Mutating an antibody Fv against KhpA

An arginine stands out from a glycine-rich loop of KhpA, an RNA-binding protein from Leifsonia xyli subsp. xyli and the target of this antibody Fv. All structures and effects on binding described here come from computer prediction, with none measured at the bench.

Target sequence: MLAPALTHVVKGIVDHPDDVRVVAKSSPRGEVLEVRVNPEDLGRVIGRSGRTAKALRTLVTALADGRRVRVDVVDD

Starting Fv: VH: QVQLVQSGAEVKKPGASVKVSCKASGYDSDDYFMHWVRQAPGQGLEWMGRIYPYSGRTKYAPRLQDRVTMTRDTSTSTVYMELSSLRSEDTAVYYCARFDFSDDIYWGQGTTVTVSS VL: DVVMTQSPLSLPVTLGQPASISCKSSQSLQAKSGKLLLNWFQQRPGQSPRRLIYEGSKRDSGVPDRFSGSGSGTDFTLKISRVEAEDVGVYYCMQTKTLPFTFGQGTRLEIK

Predicted complex (target, then binder):
Amino acid sequence: MLAPALTHVVKGIVDHPDDVRVVAKSSPRGEVLEVRVNPEDLGRVIGRSGRTAKALRTLVTALADGRRVRVDVVDD
Amino acid sequence: QVQLVQSGAEVKKPGASVKVSCKASGYDSDDYFMHWVRQAPGQGLEWMGRIYPYSGRTKYAPRLQDRVTMTRDTSTSTVYMELSSLRSEDTAVYYCARFDFSDDIYWGQGTTVTVSS
Amino acid sequence: DVVMTQSPLSLPVTLGQPASISCKSSQSLQAKSGKLLLNWFQQRPGQSPRRLIYEGSKRDSGVPDRFSGSGSGTDFTLKISRVEAEDVGVYYCMQTKTLPFTFGQGTRLEIK
């Protein structure tokens, strides 16, 4: 279960874990996990030079077991 | 070493549009917010909006949202800000800036846009 | 929009003396985490802005320790303990709690 796993990891990164929402969506390019966090936590999720977001995507790719899954940090 | 290099100065007539580019170098991720801030002559700073280059998603200042469009080209690490229906009040220096929350701040050198009849 | 009001707007200071700039926001800038989402920028003549202070009181990398920020809620202060010639420029506060992000009007610091 990718969305619950990603939710758990993101809750460990942010200052407002109760505001974390991860929604799996289908797109023409495959599955997308949309990550929403408190606006004050966007920097925590992206990280310095994008390193945290890149690590989250690497983790999801490893857990996807060959499925094409993307991680999008949504700032709406 | 992150650098933000903007396109050159522009002179425009009222009613025209301008498109300013901001090329990022020394950095190979699309995971940051690129902001645009402008400054009219002798005036303060005004935040115009931001783009998340990874997704292309934008947020605009409400006062400008009818006239501003921000886009990106990930293959060239370049973001664009286009302002339409130009008025003399849009005469300003336009800056791109990377606001990395607590850690990194980078500014472009600024692009002067002059709107005159 | 959150309105940011700076005072004074013009600040002539004798070299070597302290300077103090006030910034007041129309809404609290304190996040639920307790962080203050208030930044101070310096803009030297002819240059792009440079961040001095983030989170109300934290100095950015390379910023001299003569610069300090303080405040809480809606009232914030930037202090320069001993003004140097290189400190000439315009200082802006900026809130990053609520979109649209907004700046104060700026305080022009000049050497008397």
């Amino acid at each position: 279960m990718l969305a619950p796993a990603l939710t758990h990891v993101v809750k460990g990164i942010v200052d407002h874990p109760d505001d974390v929402r991860v929604v799996a969506k289908s797109s023409p390019r495959g599955e997308v996990l949309e990550v929403r966090v408190n606006p004050e936590d966007l920097g925590r999720v992206i990280g310095r030079s994008g390193r945290t977001a890149k690590a989250l995507r690497t983790l999801v790719t490893a857990l996807a077991d060959g499925r094409r899954v993307r991680v999008d940090v949504v700032d709406d | 070493q992150v650098q933000l290099v903007q396109s050159g100065a522009e002179v425009k007539k009222p009613g025209a549009s301008v498109k300013v580019s901001c090329k990022a170098s020394g950095y190979d991720s699309d995971d940051y917010f690129m902001h645009w801030v402008r400054q009219a002559p002798g005036q303060g700073l005004e935040w115009m909006g931001r783009i998340y280059p990874y997704s292309g998603r934008t947020k605009y200042a409400p006062r400008l949202q009818d006239r501003v469009t921000m886009t990106r080209d990930t293959s060239t690490s370049t973001v664009y800000m286009e302002l339409s229906s130009l008025r003399s009040e849009d005469t300003a220096v336009y800056y791109c800036a990377r606001f990395d929350f607590s850690d990194d701040i980078y500014w472009g050198q600024g692009t002067t846009v002059t709107v005159s009849s | 929009d959150v309105v940011m009001t700076q005072s004074p707007l013009s600040l002539p200071v004798t070299l070597g003396q302290p300077a103090s700039i006030s910034c007041k926001s129309s809404q609290s800038l304190q996040a639920k985490s307790g962080k203050l989402l208030l930044n101070w920028f310096q803009q030297r003549p002819g240059q792009s802005p440079r961040r001095l202070i983030y989170e109300g009181s934290k100095r950015d990398s390379g910023v001299p320790d003569r610069f300090s920020g303080s405040g809480s809620g809606t009232d914030f202060t930037l202090k320069i303990s001993r003004v140097e010639a290189e400190d000439v420029g315009v200082y802006y506060c900026m809130q990053t709690k609520t979109l649209p992000f907004t700046f104060g009007q700026g305080t022009r610091l000049e050497i008397k």

Residues are numbered sequentially along each chain, and those of the antibody are marked VH or VL. Each design is built on the best so far, called the template. The first template is the starting Fv, which cannot be placed on KhpA with confidence.

The first design changes D to Y at VH position 104, in CDR-H3, where the aspartate has no assignable contacts. Binding is predicted to stay about the same, and the template is kept. The placement is still uncertain, so trading this charge for an aromatic ring seems insufficient to settle it.

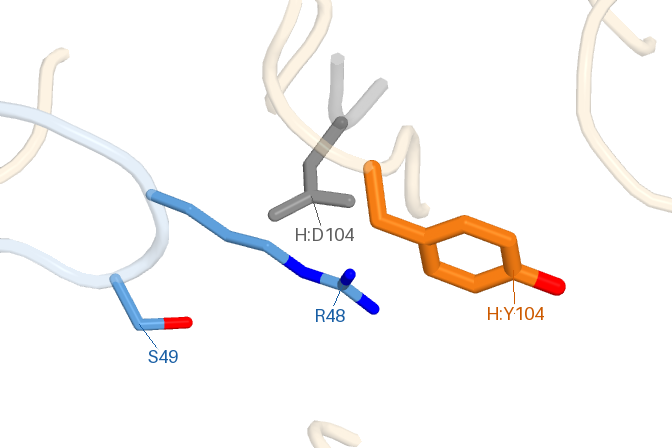
D to Y at VH position 104 with target R48 and S49, showing the old side chain in gray, the new one in orange and target residues in blue. These views use one predicted model apiece and draw its polar contacts as dashes; a bond that most other predictions lack is treated as absent in the text.

Next comes K to R at VL position 32, in CDR-L1, again with no reliable contacts for the old residue. The mutation is predicted to improve binding, and this design becomes the template. The Fv now has a defined pose, in which VL R32 forms a salt bridge with target D19 and a backbone hydrogen bond to target E40. Arginine keeps the positive charge, and its longer reach and forked tip may pair better with the carboxylate.

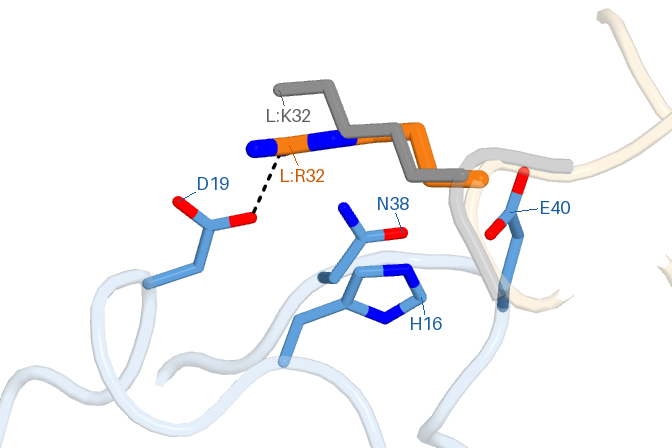
K to R at VL position 32, with target H16, D19, N38 and E40.

In CDR-H3, D to Y at VH position 100 replaces an aspartate that grazes target S49. Predicted binding is essentially unchanged, so the aspartate stays. The tyrosine rests against target G43, and VH R50 gains contact with target D75, but these additions bring no evident benefit.

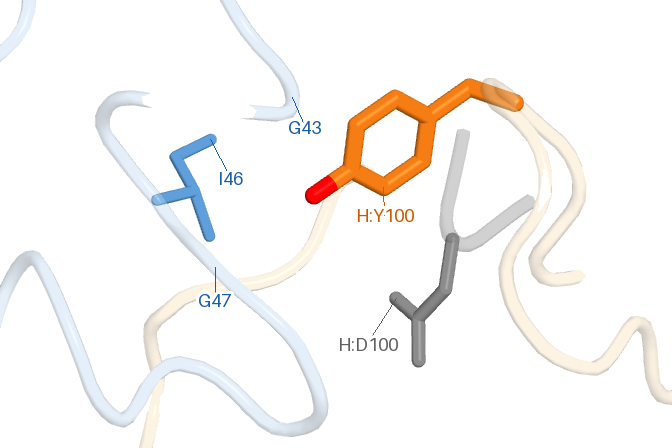
D to Y at VH position 100, with target G43, I46 and G47 and the old binder overlaid on the new pose.

S to H at VH position 29 alters a CDR-H1 serine in light contact with target S49 and G50. This is predicted to impair binding severely and is dropped. No reliable pose remains. An imidazole ring may be too bulky so close to the target loop.

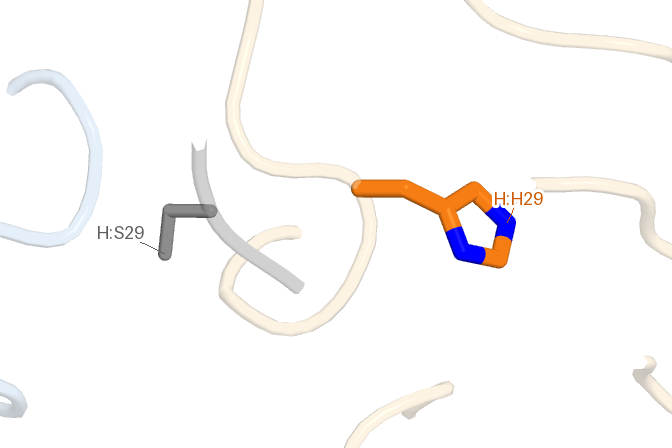
S to H at VH position 29, with the old binder overlaid on the new pose.

Also in CDR-H1, F to N at VH position 33 replaces a ring lying against target L42, I46 and D75. The prediction is greatly impaired binding, and phenylalanine is retained. The Fv can no longer be placed confidently, probably because a small polar amide cannot cover the hydrophobic leucine and isoleucine.

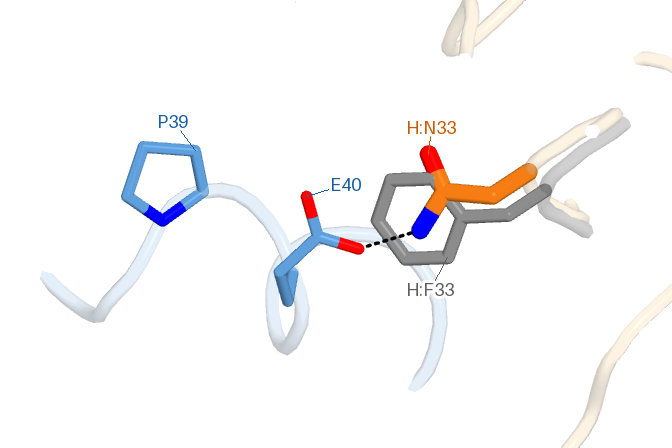
F to N at VH position 33, with target P39 and E40 and the old binder overlaid on the new pose.

Another design pairs F to Y at VH position 33 with A to S at VL position 31. The phenylalanine covers the patch just described, while the CDR-L1 alanine touches target E40. Together the mutations are predicted to impair binding sharply, and neither is kept. The pose is unresolved. Each adds a hydroxyl that could be costly to bury, but either could be responsible.

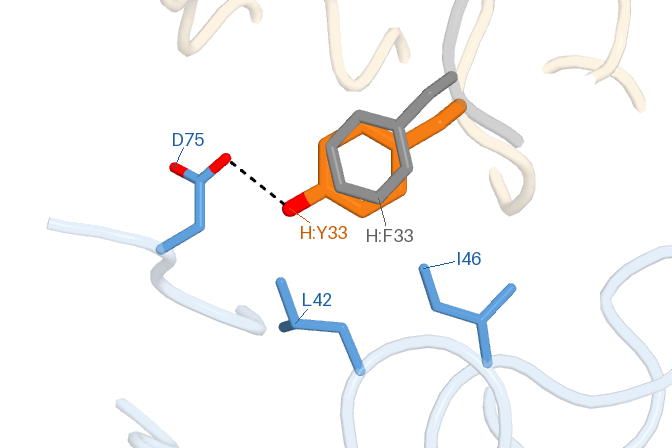
F to Y at VH position 33, with target L42, I46 and D75.

Y to F at VH position 52 comes with K to Y at VL position 35. The CDR-H2 tyrosine contacts target I46 and V73 and hydrogen bonds to target R57. The CDR-L1 lysine pairs with target D15 while sitting near the like charge of target R44. Binding is predicted to be heavily impaired, and the template stands. No dependable pose emerges. Losing the hydrogen bond, the salt bridge or both might explain this.

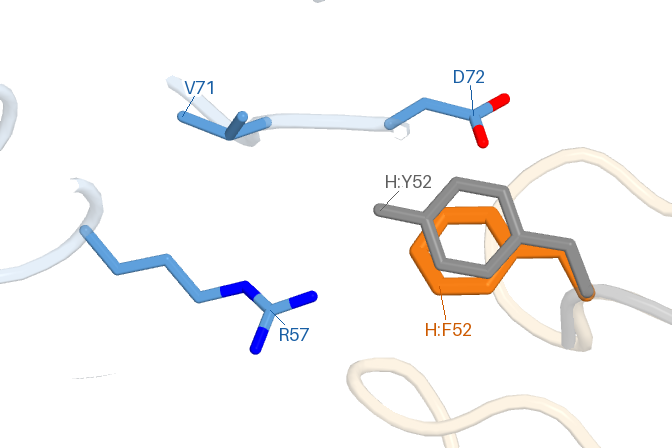
Y to F at VH position 52, with target R57, V71 and D72 and the old binder overlaid on the new pose.

Y to N at VH position 54 is combined with S to D at VH position 102. The CDR-H2 tyrosine leans on target R57 and hydrogen bonds to it, and the CDR-H3 serine brushes target R48. The pair is predicted to improve binding, and both enter the template. VH N54 only skims target R57 and V71, and VH D102 only skims target R48, so direct contacts explain little. An extra negative charge near the arginine may help, though neither mutation is tested alone.

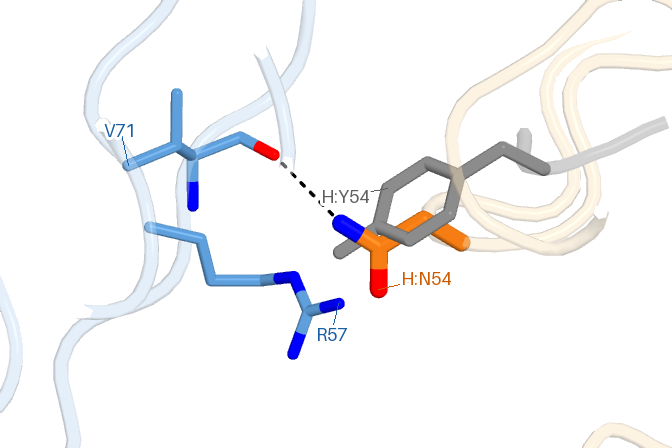
Y to N at VH position 54, with target R57 and V71.

K to Y at VH position 59 changes a CDR-H2 lysine that just reaches target D75 and D76. It is predicted to impair binding by a wide margin and is discarded. The pose becomes uncertain. Even with little direct contact, a positive charge may matter beside this acidic end of the target.

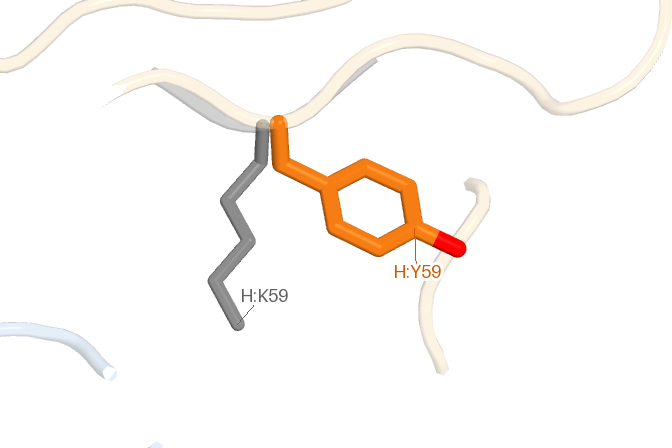
K to Y at VH position 59, with the old binder overlaid on the new pose.

K to H at VL position 35 revisits a lysine that has no consistent target contact in the current template. Histidine is predicted to impair binding, so lysine stays. The new ring hydrogen bonds to target D15 and R44, and VH S29, D31 and R57 gain contacts too. However, VH Y27, Y52 and F101 lose their packing against target S49, V73 and L42, respectively. That loss may outweigh the mostly polar gains.

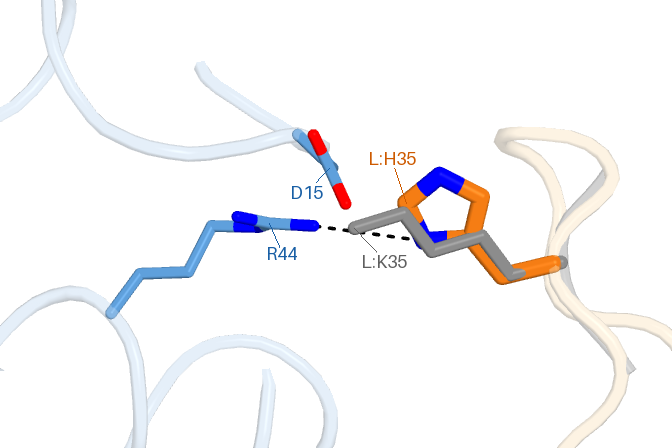
K to H at VL position 35, with target D15 and R44 and the old binder overlaid on the new pose.

In CDR-H2, R to V at VH position 57 replaces an arginine that forms a salt bridge with target D72 and lies along target V74. Predicted binding is strongly impaired, and the mutation is set aside. There is no trustworthy pose to inspect, but valine presumably lacks both the charge and the reach that suit this strand.

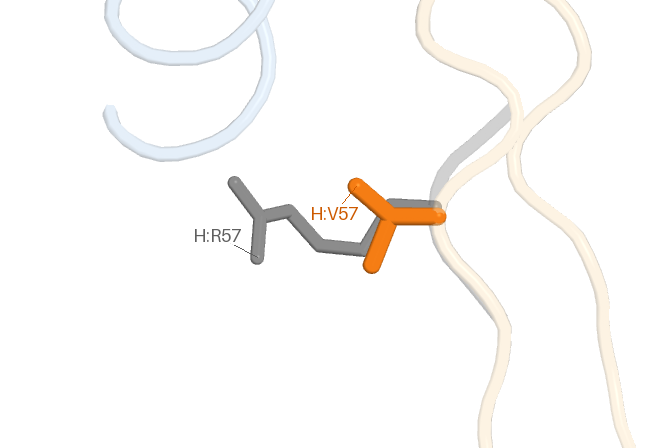
R to V at VH position 57, with the old binder overlaid on the new pose.

S to N at VH position 55 is tried with A to S at VL position 31. The CDR-H2 serine hydrogen bonds to target D72, and the alanine still touches target E40. This combination is predicted to impair binding greatly and is not kept. The Fv has no clear placement. Asparagine may fit poorly where serine did, yet both designs carrying VL S31 fare badly, so the cause remains open.

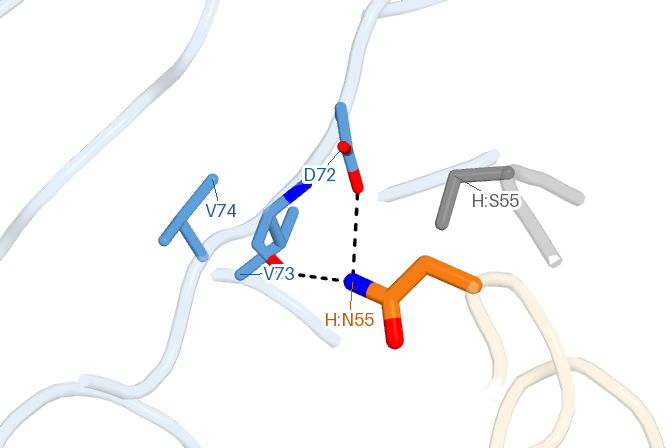
S to N at VH position 55, with target D72, V73 and V74.

Y to H at VH position 27 swaps a CDR-H1 ring that rests on target S49. The change is predicted to improve binding and joins the template. The histidine makes no persistent contact. VH D102 gains a backbone hydrogen bond to target R48, while VH D103 loses its salt bridge to that arginine and VH F101 leaves target I46. CDR-H3 may settle more favorably, but the contacts do not clearly explain the gain.

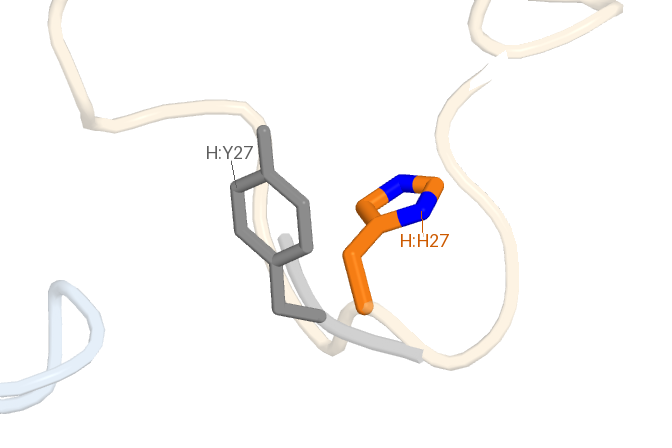
Y to H at VH position 27, with the old binder overlaid on the new pose.

R to H at VH position 50 changes a CDR-H2 arginine that forms a salt bridge with target D75. Impaired binding is predicted, and arginine is retained. Histidine scarcely reaches the aspartate. VH K59 gains a hydrogen bond to the backbone of target D75, VH Y52 and F101 replace VH F33 against target I46, and VH Y52 leaves target V73. This reshuffling apparently cannot make up for the lost charge pair.

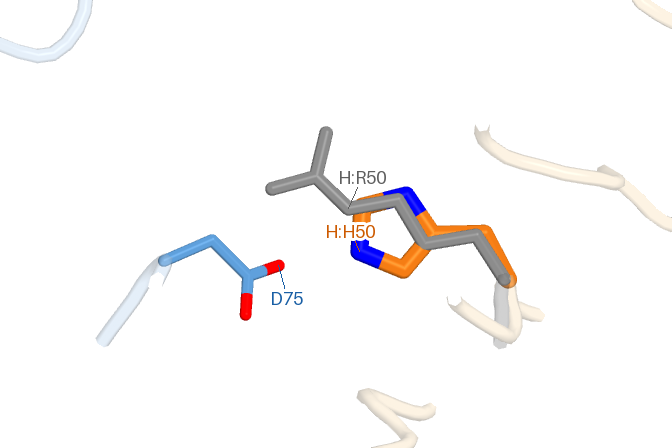
R to H at VH position 50, with target D75.

S to L at VL position 33 alters a CDR-L1 serine with a backbone hydrogen bond to target E40. The mutation is predicted to leave binding much as it is, and the template is unchanged. Leucine instead lies against target H16 and D15, and VH Y52 gains contact with target I46. The new packing may simply offset the lost bond.

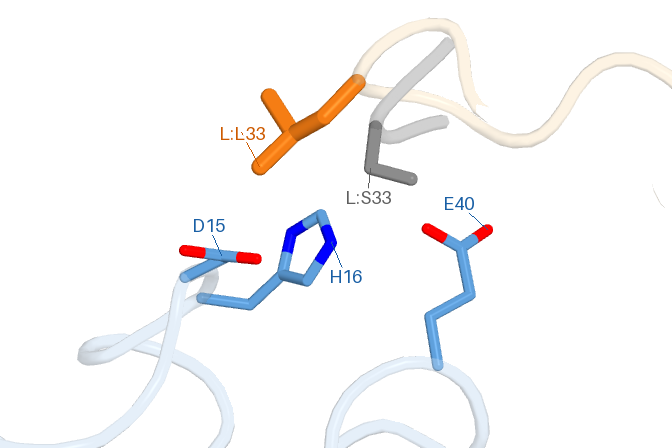
S to L at VL position 33, with target D15, H16 and E40.

The best design overall carries K to R at VL position 32 and, in VH, Y to H at position 27, Y to N at position 54 and S to D at position 102. Together these are predicted to improve binding greatly over the start, with moderate confidence in the modelled interface.

Final Fv: VH: QVQLVQSGAEVKKPGASVKVSCKASGHDSDDYFMHWVRQAPGQGLEWMGRIYPNSGRTKYAPRLQDRVTMTRDTSTSTVYMELSSLRSEDTAVYYCARFDFDDDIYWGQGTTVTVSS VL: DVVMTQSPLSLPVTLGQPASISCKSSQSLQARSGKLLLNWFQQRPGQSPRRLIYEGSKRDSGVPDRFSGSGSGTDFTLKISRVEAEDVGVYYCMQTKTLPFTFGQGTRLEIK

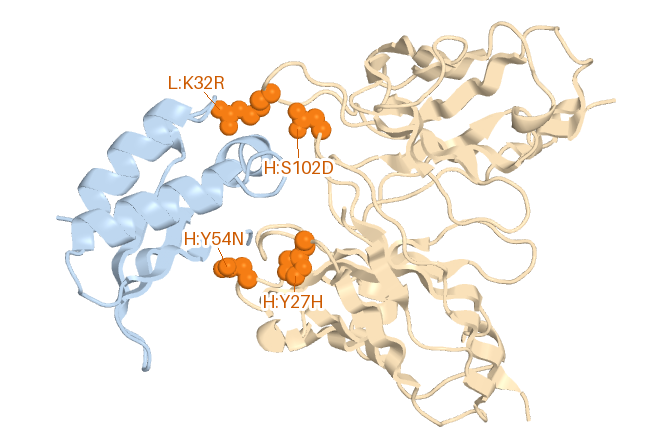
The final complex, with the target in pale blue, the binder in pale orange and side chains that differ from the start as orange spheres.

Against KhpA, the predictions favor complementary charges around an aromatic center. VH F33 and F101 cover the hydrophobic patch around target L42, and VH Y52 meets target V73. The acidic stretch of target D72, D75 and D76 suits long positive side chains at VH positions 50, 57 and 59, while arginine at VL position 32 reaches target D19. In return, aspartates at VH positions 102 to 104 gather around target R48, and VH D31 and N54 engage target R57.

The predictions also favor a small residue at VH position 29 and histidine over tyrosine at VH position 27. They argue against a small polar residue at VH position 33, against removing these positive charges from CDR-H2, and against gaining hydrogen bonds at the expense of aromatic packing.